Reading a binder interface on PTS transporter subunit EIIB, one replacement at a time

The target is PTS transporter subunit EIIB from Brachyspira, and the sequence shown may be one domain of it.

Target sequence: MDIKKIASDIVQVAGKENIISVSSCATRLRLIVKDRSLIDDAKMQAIDGVNGVFFNSNQYQIVLGTEIVKNVYDAVVALGVSGINK
Starting binder sequence: DSEKEVKKYKKEILKILNELEAELKKSPGDYKEYMSKYFDKLDEPLEALLKINPDKTKALMKEIDKVAKNLKARYAFEKPNIPKMNEILKKIQ

A model of the two together, with the target as the first chain:
């Protein structure tokens, strides 16, 4: 499982400029985005390691394997996305 | 009292997972609906247990990952049935 590739694919599918911030919980990566309609759900779901996607609580939510969610969050932040965990 | 809190959160998680399993046994549904409904409910008890006992909670989270992967597989491919997979596993010695 390539954490950096997963993070890069998520950012590319969502659009780096479309992502306002990222957070995580035990099961999901959460994206606050400028325009939800710009995100292709099928492409996001096709990313290795993504178990599902949904939009809830005004956030684009990406279900990841619970072993990788923290590492993917850190990698997304390393790509320049504003992290809001804490 | 941390022992009471741990017992409460474990019971809450088991209840959520049993409800999800019951929904999956009834019929196929929109996996986004299942993910949204049941995974949102898991947030609070899982985060609480991670603070109390991170190592054992991570082991539980690995089992939850298997549920999520089965949901995706059910709707992305020929929709393998969890009961059918268990039936096959019972025959492996």
């Amino acid at each position: 499982m390539d954490i950096k590739k997963i993070a890069s694919d998520i950012v590319q599918v969502a659009g780096k400029e479309n992502i306002i911030s990222v957070s995580s919980c035990a099961t999901r990566l959460r994206l606050i985005v400028k325009d939800r309609s710009l995100i292709d759900d099928a492409k996001m779901q096709a990313i290795d390691g993504v178990n599902g996607v949904f939009f809830n609580s005004n956030q684009y939510q990406i279900v990841l394997g619970t072993e990788i969610v923290k590492n993917v969050y850190d990698a997304v932040v390393a790509l320049g996305v504003s992290g809001i965990n804490k | 009292d941390s022992e009471k809190e741990v017992k409460k959160y474990k019971k809450e998680i088991l209840k959520i997972l049993n409800e999800l399993e019951a929904e999956l046994k009834k019929s196929p549904g929109d996996y986004k609906e299942y993910m949204s409904k049941y995974f949102d409910k898991l947030d609070e008890p899982l985060e609480a247990l991670l603070k109390i006992n991170p190592d054992k909670t991570k082991a539980l989270m690995k089992e939850i990952d298997k549920v999520a992967k089965n949901l995706k597989a059910r709707y992305a491919f020929e929709k393998p049935n969890i009961p059918k997979m268990n039936e096959i596993l019972k025959k492996i010695q």

Every structure and every binding outcome below is computed, not measured: the interfaces are model-generated, and the effects on binding are predicted by scoring them.

Problem: The reference is always the best design so far, and here it is the starting binder. Asp43, in the binder's helix 2, forms salt bridges with the target's Arg28 and Arg30. The replacement is Asp43 to Glu. With respect to the target, is this design predicted to bind more tightly than the reference?

Solution: Yes, it is predicted to bind more tightly, by a plain margin, and it becomes the new reference. Glu43 keeps both salt bridges and also packs against target residues Cys25 and Arg28. Glutamate carries the same charge on a longer side chain, so the likely gain is reach without loss of charge pairing.

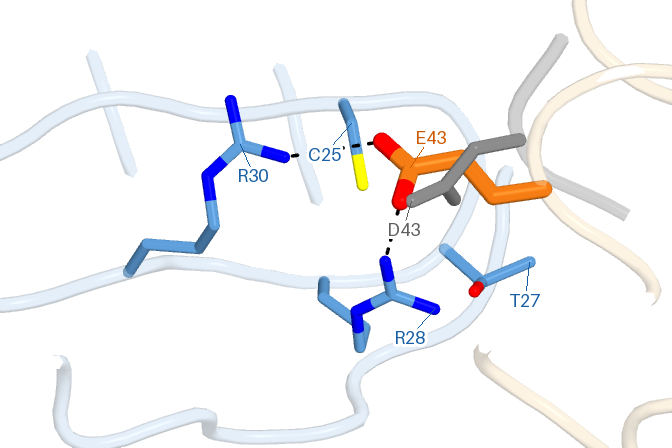
Close-up of Asp43 to Glu, with the old side chain in gray, the new one in orange and the target's Cys25, Thr27, Arg28 and Arg30 in blue. Only one of the repeated predictions is pictured each time, with dashes for its possible hydrogen bonds; some don't hold up in repeat predictions, and the text doesn't count them.

Problem: Met61 sits in the binder's helix 3 and packs against the target's Ala26 and Thr66. The replacement is Met61 to Lys. I'd be much obliged if you could tell me whether it improves the predicted affinity of this binder for the target.

Solution: No, predicted affinity drops, and by a large amount. The reference stays as it was. The model finds no placement of this design that can be trusted, so there are no new contacts to read. A likely reason is that lysine puts a positive charge where an uncharged side chain had been packing.

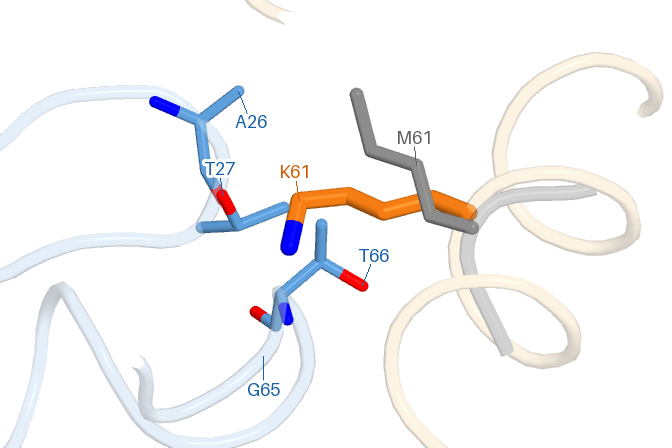
Close-up of Met61 to Lys, laid onto the earlier design's pose, with the target's Ala26, Thr27, Gly65 and Thr66.

Problem: Two replacements come together in helix 2: Met35 to Glu and Glu43 to Asp. Met35 packs on the target's Phe54. Glu43 packs on Cys25 and Arg28 and pairs with the charges of Arg28 and Arg30. Is this design expected to increase the affinity of the binder for the target?

Solution: No; a large decrease is expected, and the reference is kept. The predicted interface is too uncertain to give contacts for either new residue. Glu35 would set a charge against aromatic Phe54, and Asp43 is shorter than glutamate. Either could plausibly hurt, and this design can't divide the loss between them.

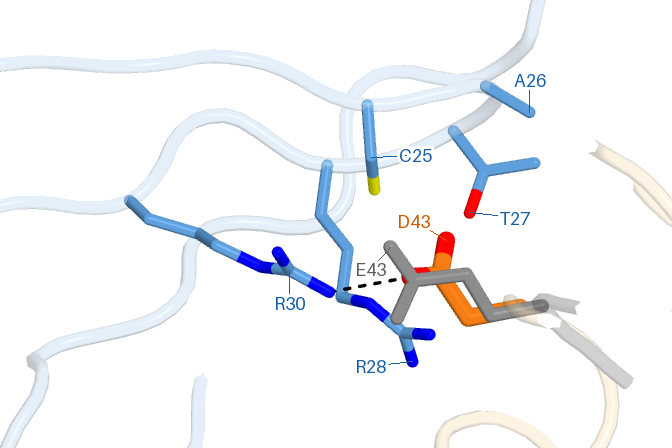
Close-up of Glu43 to Asp, with the target's Cys25, Ala26, Thr27, Arg28 and Arg30.

Problem: Again there are two replacements, Tyr31 to Thr in helix 2 and Lys72 to Ile in a loop of the binder. Tyr31 hydrogen-bonds to the target's Gln45 and packs on it. Lys72 uses its side chain to hydrogen-bond to the backbone of Gln45 and Val50, and it packs on Gln45 and Asn51. Honestly, is this pair bad news for predicted binding?

Solution: Yes, predicted binding suffers badly, and the reference doesn't change. No dependable pose emerges. Isoleucine cannot make lysine's side-chain hydrogen bonds, and threonine is much smaller than tyrosine, so both changes may contribute. Their shares remain unknown.

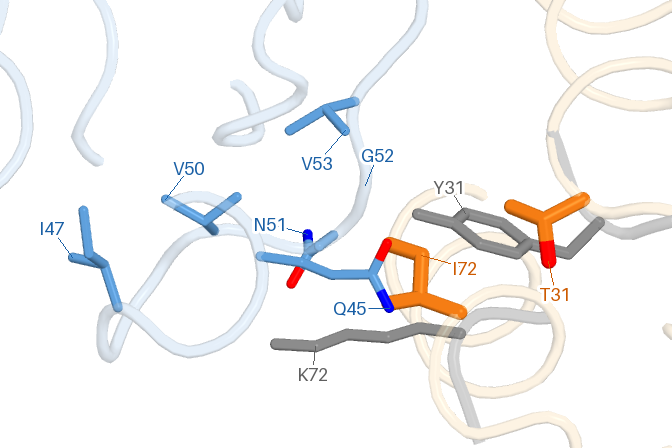
Close-up of Lys72 to Ile and Tyr31 to Thr, laid onto the earlier design's pose, with the target's Gln45, Ile47, Val50, Asn51, Gly52 and Val53.

Problem: Ala68, in helix 3, packs its small side chain on the target's Asn51. The replacement is Ala68 to Leu. Is predicted binding tighter or looser afterwards?

Solution: Looser, by a plain margin, so the reference stands. The model is unsure how this design sits on the target, and no contacts can be assigned to Leu68. One possible reason is polarity: leucine is bulkier than alanine but offers no hydrogen bond to a polar neighbor such as Asn51.

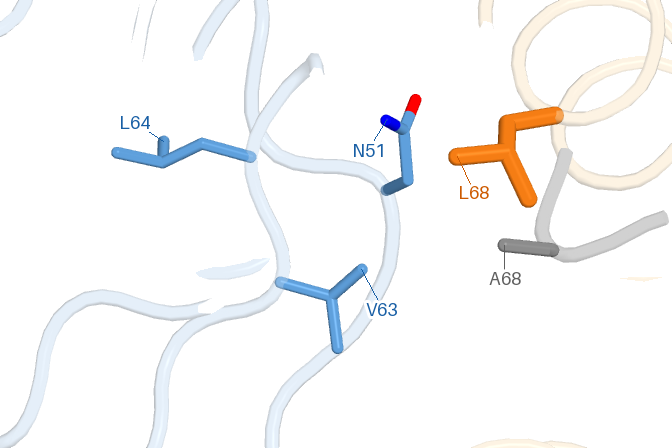
Close-up of Ala68 to Leu, with the target's Asn51, Val63 and Leu64.

Problem: Ala59, in helix 3, has no lasting contact with the target. The replacement is Ala59 to Pro. I'm curious, and would appreciate your insight, about whether it is predicted to leave the target bound more firmly than the reference does.

Solution: No, just as firmly, as far as the prediction can tell. The reference is retained. Pro59 doesn't touch the target either, and the one recorded shift is that the binder's Lys62 no longer packs on the target's Glu67. A position facing away from the partner can plausibly change with little effect on binding.

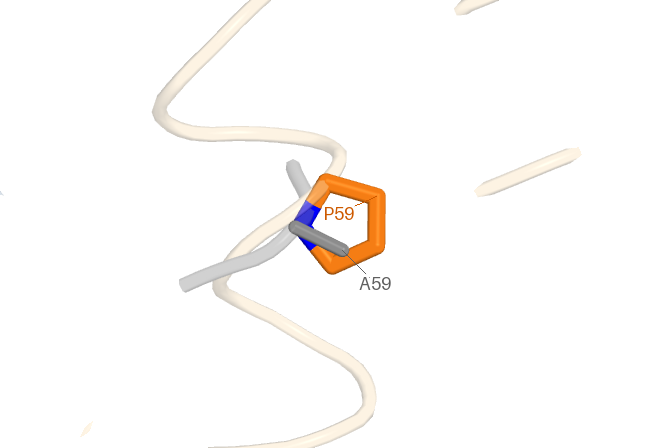
Close-up of Ala59 to Pro, where no target residue is close enough to be drawn.

Problem: Two replacements arrive together: Ser36 to Glu in helix 2 and Ala73 to Gly in a loop. Ser36 packs on the target's Phe54, while Ala73 makes no steady contact with the target. With respect to the target, is this design predicted to bind more tightly than the reference?

Solution: Yes, it is predicted to bind plainly more tightly, and it becomes the new reference. Glu36 still packs on Phe54, and Gly73 still touches nothing on the target. Nearby, Lys32 now packs on Phe54, the backbone of Met35 hydrogen-bonds to Arg28, and Asp40 packs on Arg28. Tyr31 loses its contacts with Gln45, so those seem dispensable here. Glutamate's longer side chain may help cover Phe54, but the two replacements can't be separated.

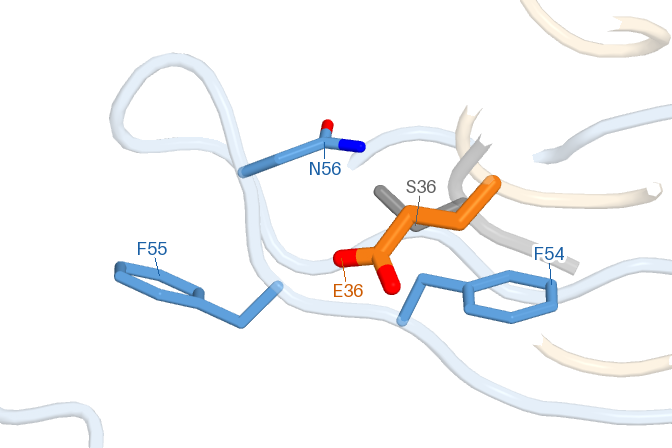
Close-up of Ser36 to Glu, with the target's Phe54, Phe55 and Asn56.

Problem: Asp40, in helix 2, packs on the target's Arg28 and forms salt bridges with Arg28 and Arg30. The replacement is Asp40 to Leu. I'd be much obliged if you could tell me whether it improves the predicted affinity of this binder for the target.

Solution: No, predicted affinity drops by a plain margin, and the reference is unchanged. Leu40 packs on Phe54 and Asn56 instead. Glu43 picks up a salt bridge with Arg30, but its hydrogen bond to the backbone of Ala26 is lost. The likely reason is that leucine has no charge with which to answer the two arginines, and its new packing doesn't make up for that.

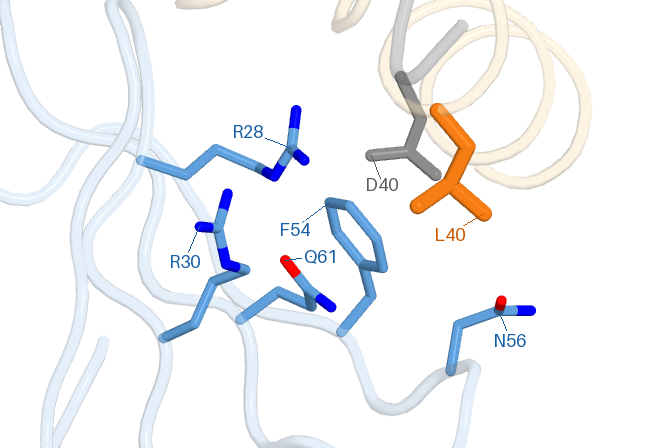
Close-up of Asp40 to Leu, with the target's Arg28, Arg30, Phe54, Asn56 and Gln61.

Problem: In the current reference, Glu43 packs on the target's Cys25, Thr27 and Arg28. Its side chain hydrogen-bonds to Thr27 and to the backbone of Ala26 and Thr27, and it forms a salt bridge with Arg28. The replacement is Glu43 to Lys. Is it expected to increase the affinity of the binder for the target?

Solution: No; a large decrease is expected, and the reference remains. The modelled complex has no reliable arrangement. Lysine reverses the charge, so the likely problem is repulsion from Arg28 where there had been attraction.

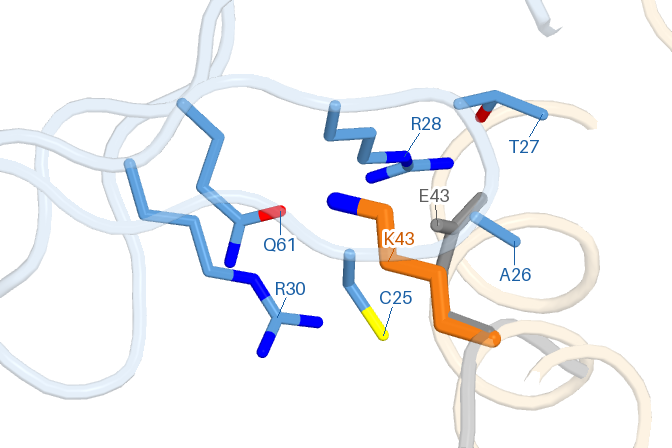
Close-up of Glu43 to Lys, laid onto the earlier design's pose, with the target's Cys25, Ala26, Thr27, Arg28, Arg30 and Gln61.

Problem: Glu36, in helix 2, packs on the target's Phe54. The replacement is Glu36 to Val. Honestly, is it bad news for predicted binding?

Solution: Yes, predicted binding suffers heavily, and Glu36 stays in the reference. The model cannot place this design with confidence. Packing on Phe54 alone doesn't explain so large a fall. Serine and glutamate, both polar, have each sat here in a reference, so the loss of polarity is one possible cause.

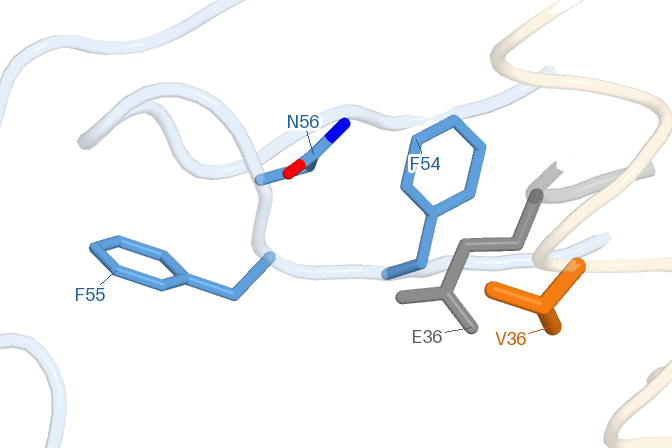
Close-up of Glu36 to Val, with the target's Phe54, Phe55 and Asn56.

Problem: Glu43 is replaced again, this time Glu43 to Leu. As before, the old side chain packs on the target's Cys25, Thr27 and Arg28, hydrogen-bonds to Thr27 and the backbone of Ala26 and Thr27, and pairs with the charge of Arg28. Is predicted binding tighter or looser afterwards?

Solution: Looser, by a large margin, so the reference holds. No trustworthy pose is available. Leucine can fill space, but it can neither pair with Arg28 nor form the side-chain hydrogen bonds, which probably accounts for much of the loss.

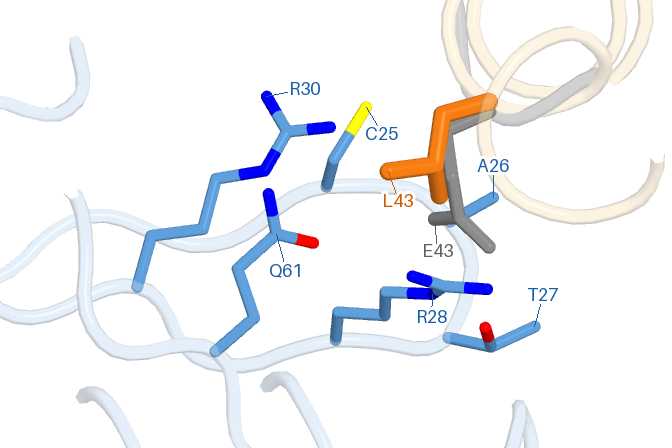
Close-up of Glu43 to Leu, laid onto the earlier design's pose, with the target's Cys25, Ala26, Thr27, Arg28, Arg30 and Gln61.

Problem: Ala68, in helix 3, makes only marginal contact with the target's Asn51 and Val63. The replacement is Ala68 to Gln. I'm curious, and would appreciate your insight, about whether it is predicted to leave the target bound more firmly than the reference does.

Solution: Yes, far more firmly, and this design becomes the new reference. Gln68 hydrogen-bonds to Thr27 and Arg28 and packs on Val63. Elsewhere, Glu43 and Glu47 now pack on Ala26, and Asp65 hydrogen-bonds to Thr66, while Met61 lets go of Ala26. Glutamine probably suits this spot because it combines length with a polar end.

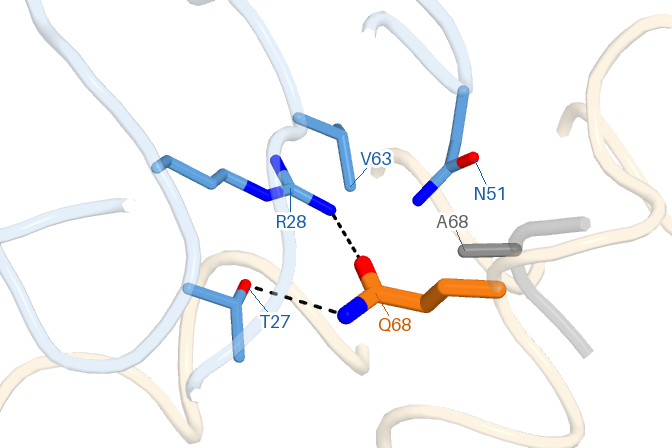
Close-up of Ala68 to Gln, with the target's Thr27, Arg28, Asn51 and Val63.

Problem: Pro45 lies in helix 2 and makes no steady contact with the target. The replacement is Pro45 to Thr. With respect to the target, is this design predicted to bind more tightly than the reference?

Solution: No; predicted binding is far weaker, and the reference is kept. Thr45 doesn't touch the target either. Around it, Glu47 and Leu50 stop packing on Ala26, and Asp65 loses its hydrogen bond to Thr66, though Met61 regains Ala26. The effect is presumably indirect, through the binder's own shape, but the contacts don't show how.

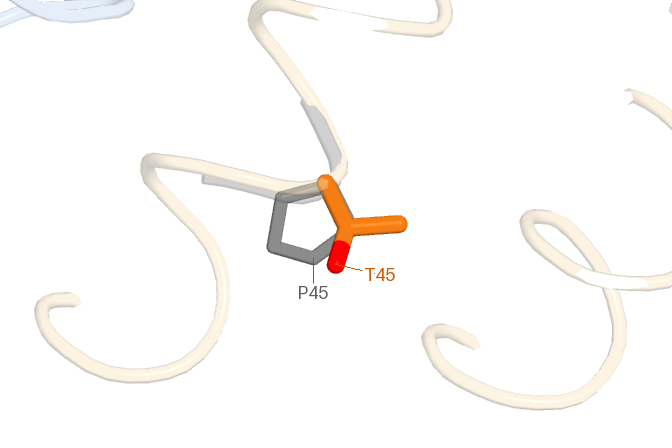
Close-up of Pro45 to Thr, where no target residue is close enough to be drawn.

Problem: Two replacements are paired, Glu43 to Asp in helix 2 and Glu78 to Gly in a loop. Glu43 now packs on the target's Cys25, Ala26, Thr27 and Arg28, hydrogen-bonds to Thr27 and to the backbone of Ala26, Thr27 and Arg28, and forms a salt bridge with Arg28. Glu78 has no steady target contact. I'd be much obliged if you could tell me whether the pair improves the predicted affinity of this binder for the target.

Solution: No, predicted affinity drops a great deal, and the reference carries on. Asp43 keeps some hydrogen bonds but packs only on Cys25 and Arg28, and its salt bridge is now with Arg30. Glu47 and Leu50 lose Ala26, and Lys72 loses a backbone-to-backbone hydrogen bond with Asn51. Aspartate's shorter reach is a plausible cause, although Gly78 can't be ruled out from this design.

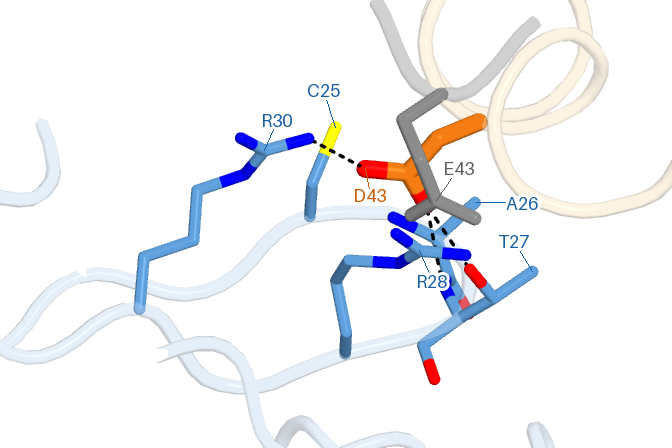
Close-up of Glu43 to Asp, with the target's Cys25, Ala26, Thr27, Arg28 and Arg30.

Problem: Now Glu43 to Asp is made alone, with Glu78 left in place. The old side chain has the same broad set of contacts with Cys25, Ala26, Thr27 and Arg28. Is this replacement expected to increase the affinity of the binder for the target?

Solution: No; a large decrease is expected, and the reference still stands. Asp43 forms salt bridges with Arg28 and Arg30 and hydrogen-bonds to Thr27, but the side-chain hydrogen bonds to the target's backbone are gone, as is the packing on Ala26 and Thr27. Gln68 also loses its hydrogen bond to Thr27. The charge is intact, so the shorter side chain is the likely weakness. This replacement is enough for a large predicted loss without any change at position 78.

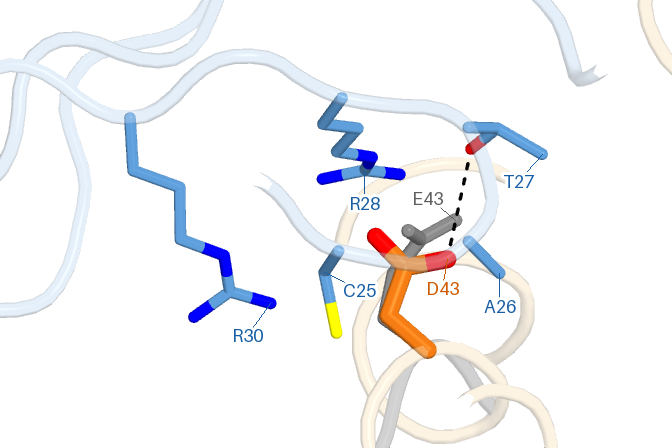
Close-up of Glu43 to Asp, made alone, with the target's Cys25, Ala26, Thr27, Arg28 and Arg30.

Problem: Met61 to Lys returns, now on a reference that carries Glu36, Glu43, Gly73 and Gln68. Here Met61 packs on the target's Thr66. Honestly, is it bad news for predicted binding?

Solution: Yes, predicted binding suffers badly, and the reference is unchanged. Lys61 still packs on Thr66 and even gains a salt bridge with the target's Glu67. Against that, Leu50 loses Ala26, and the binder's Asp65 now lies close to Glu67, which has the same charge. That repulsion may cost something, but the contacts don't fully explain so large a drop.

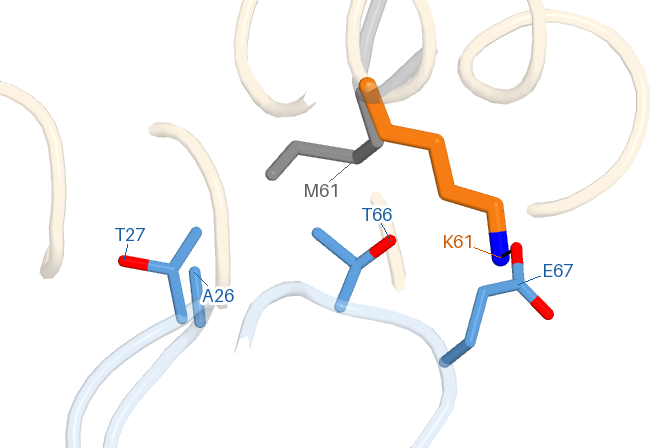
Close-up of Met61 to Lys, with the target's Ala26, Thr27, Thr66 and Glu67.

The best design overall is therefore the last reference: the starting binder with Ser36 to Glu, Asp43 to Glu, Ala68 to Gln and Ala73 to Gly. It is predicted to bind far better than the start.

Final binder sequence: DSEKEVKKYKKEILKILNELEAELKKSPGDYKEYMEKYFDKLEEPLEALLKINPDKTKALMKEIDKVQKNLKGRYAFEKPNIPKMNEILKKIQ

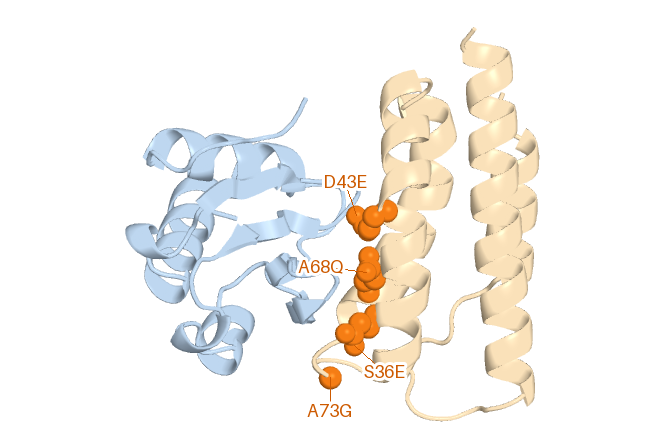
The whole final complex, with the target in pale blue, the binder in pale orange and the side chains that differ from the start as orange spheres.

What does this target want from a binder? The predictions favor acidic side chains in helix 2 facing the target's Arg28 and Arg30. Position 43 is the most demanding: it favors glutamate, with both the negative charge and the length, over aspartate, lysine or leucine. Position 40 favors aspartate over leucine.

In helix 3, position 68 favors glutamine, long and polar, over alanine or leucine. Position 61 favors uncharged methionine; lysine is predicted to do badly there in two different references.

Beside the target's Phe54, position 36 favors glutamate over valine. Its advantage over serine is less certain, because that change came together with Ala73 to Gly. Keeping Met35 and Lys72 looks prudent, though each was replaced only alongside another residue. Asp65, Leu71 and Leu50 also touch the target in the final model, but they were never varied.

Residues away from the interface need judging case by case: proline at 59 is predicted to be harmless, while losing the proline at 45 is predicted to be costly. Above all, the predictions advise against reversing or removing charge opposite the arginines, and against assuming that one new salt bridge will pay for a disturbed interface.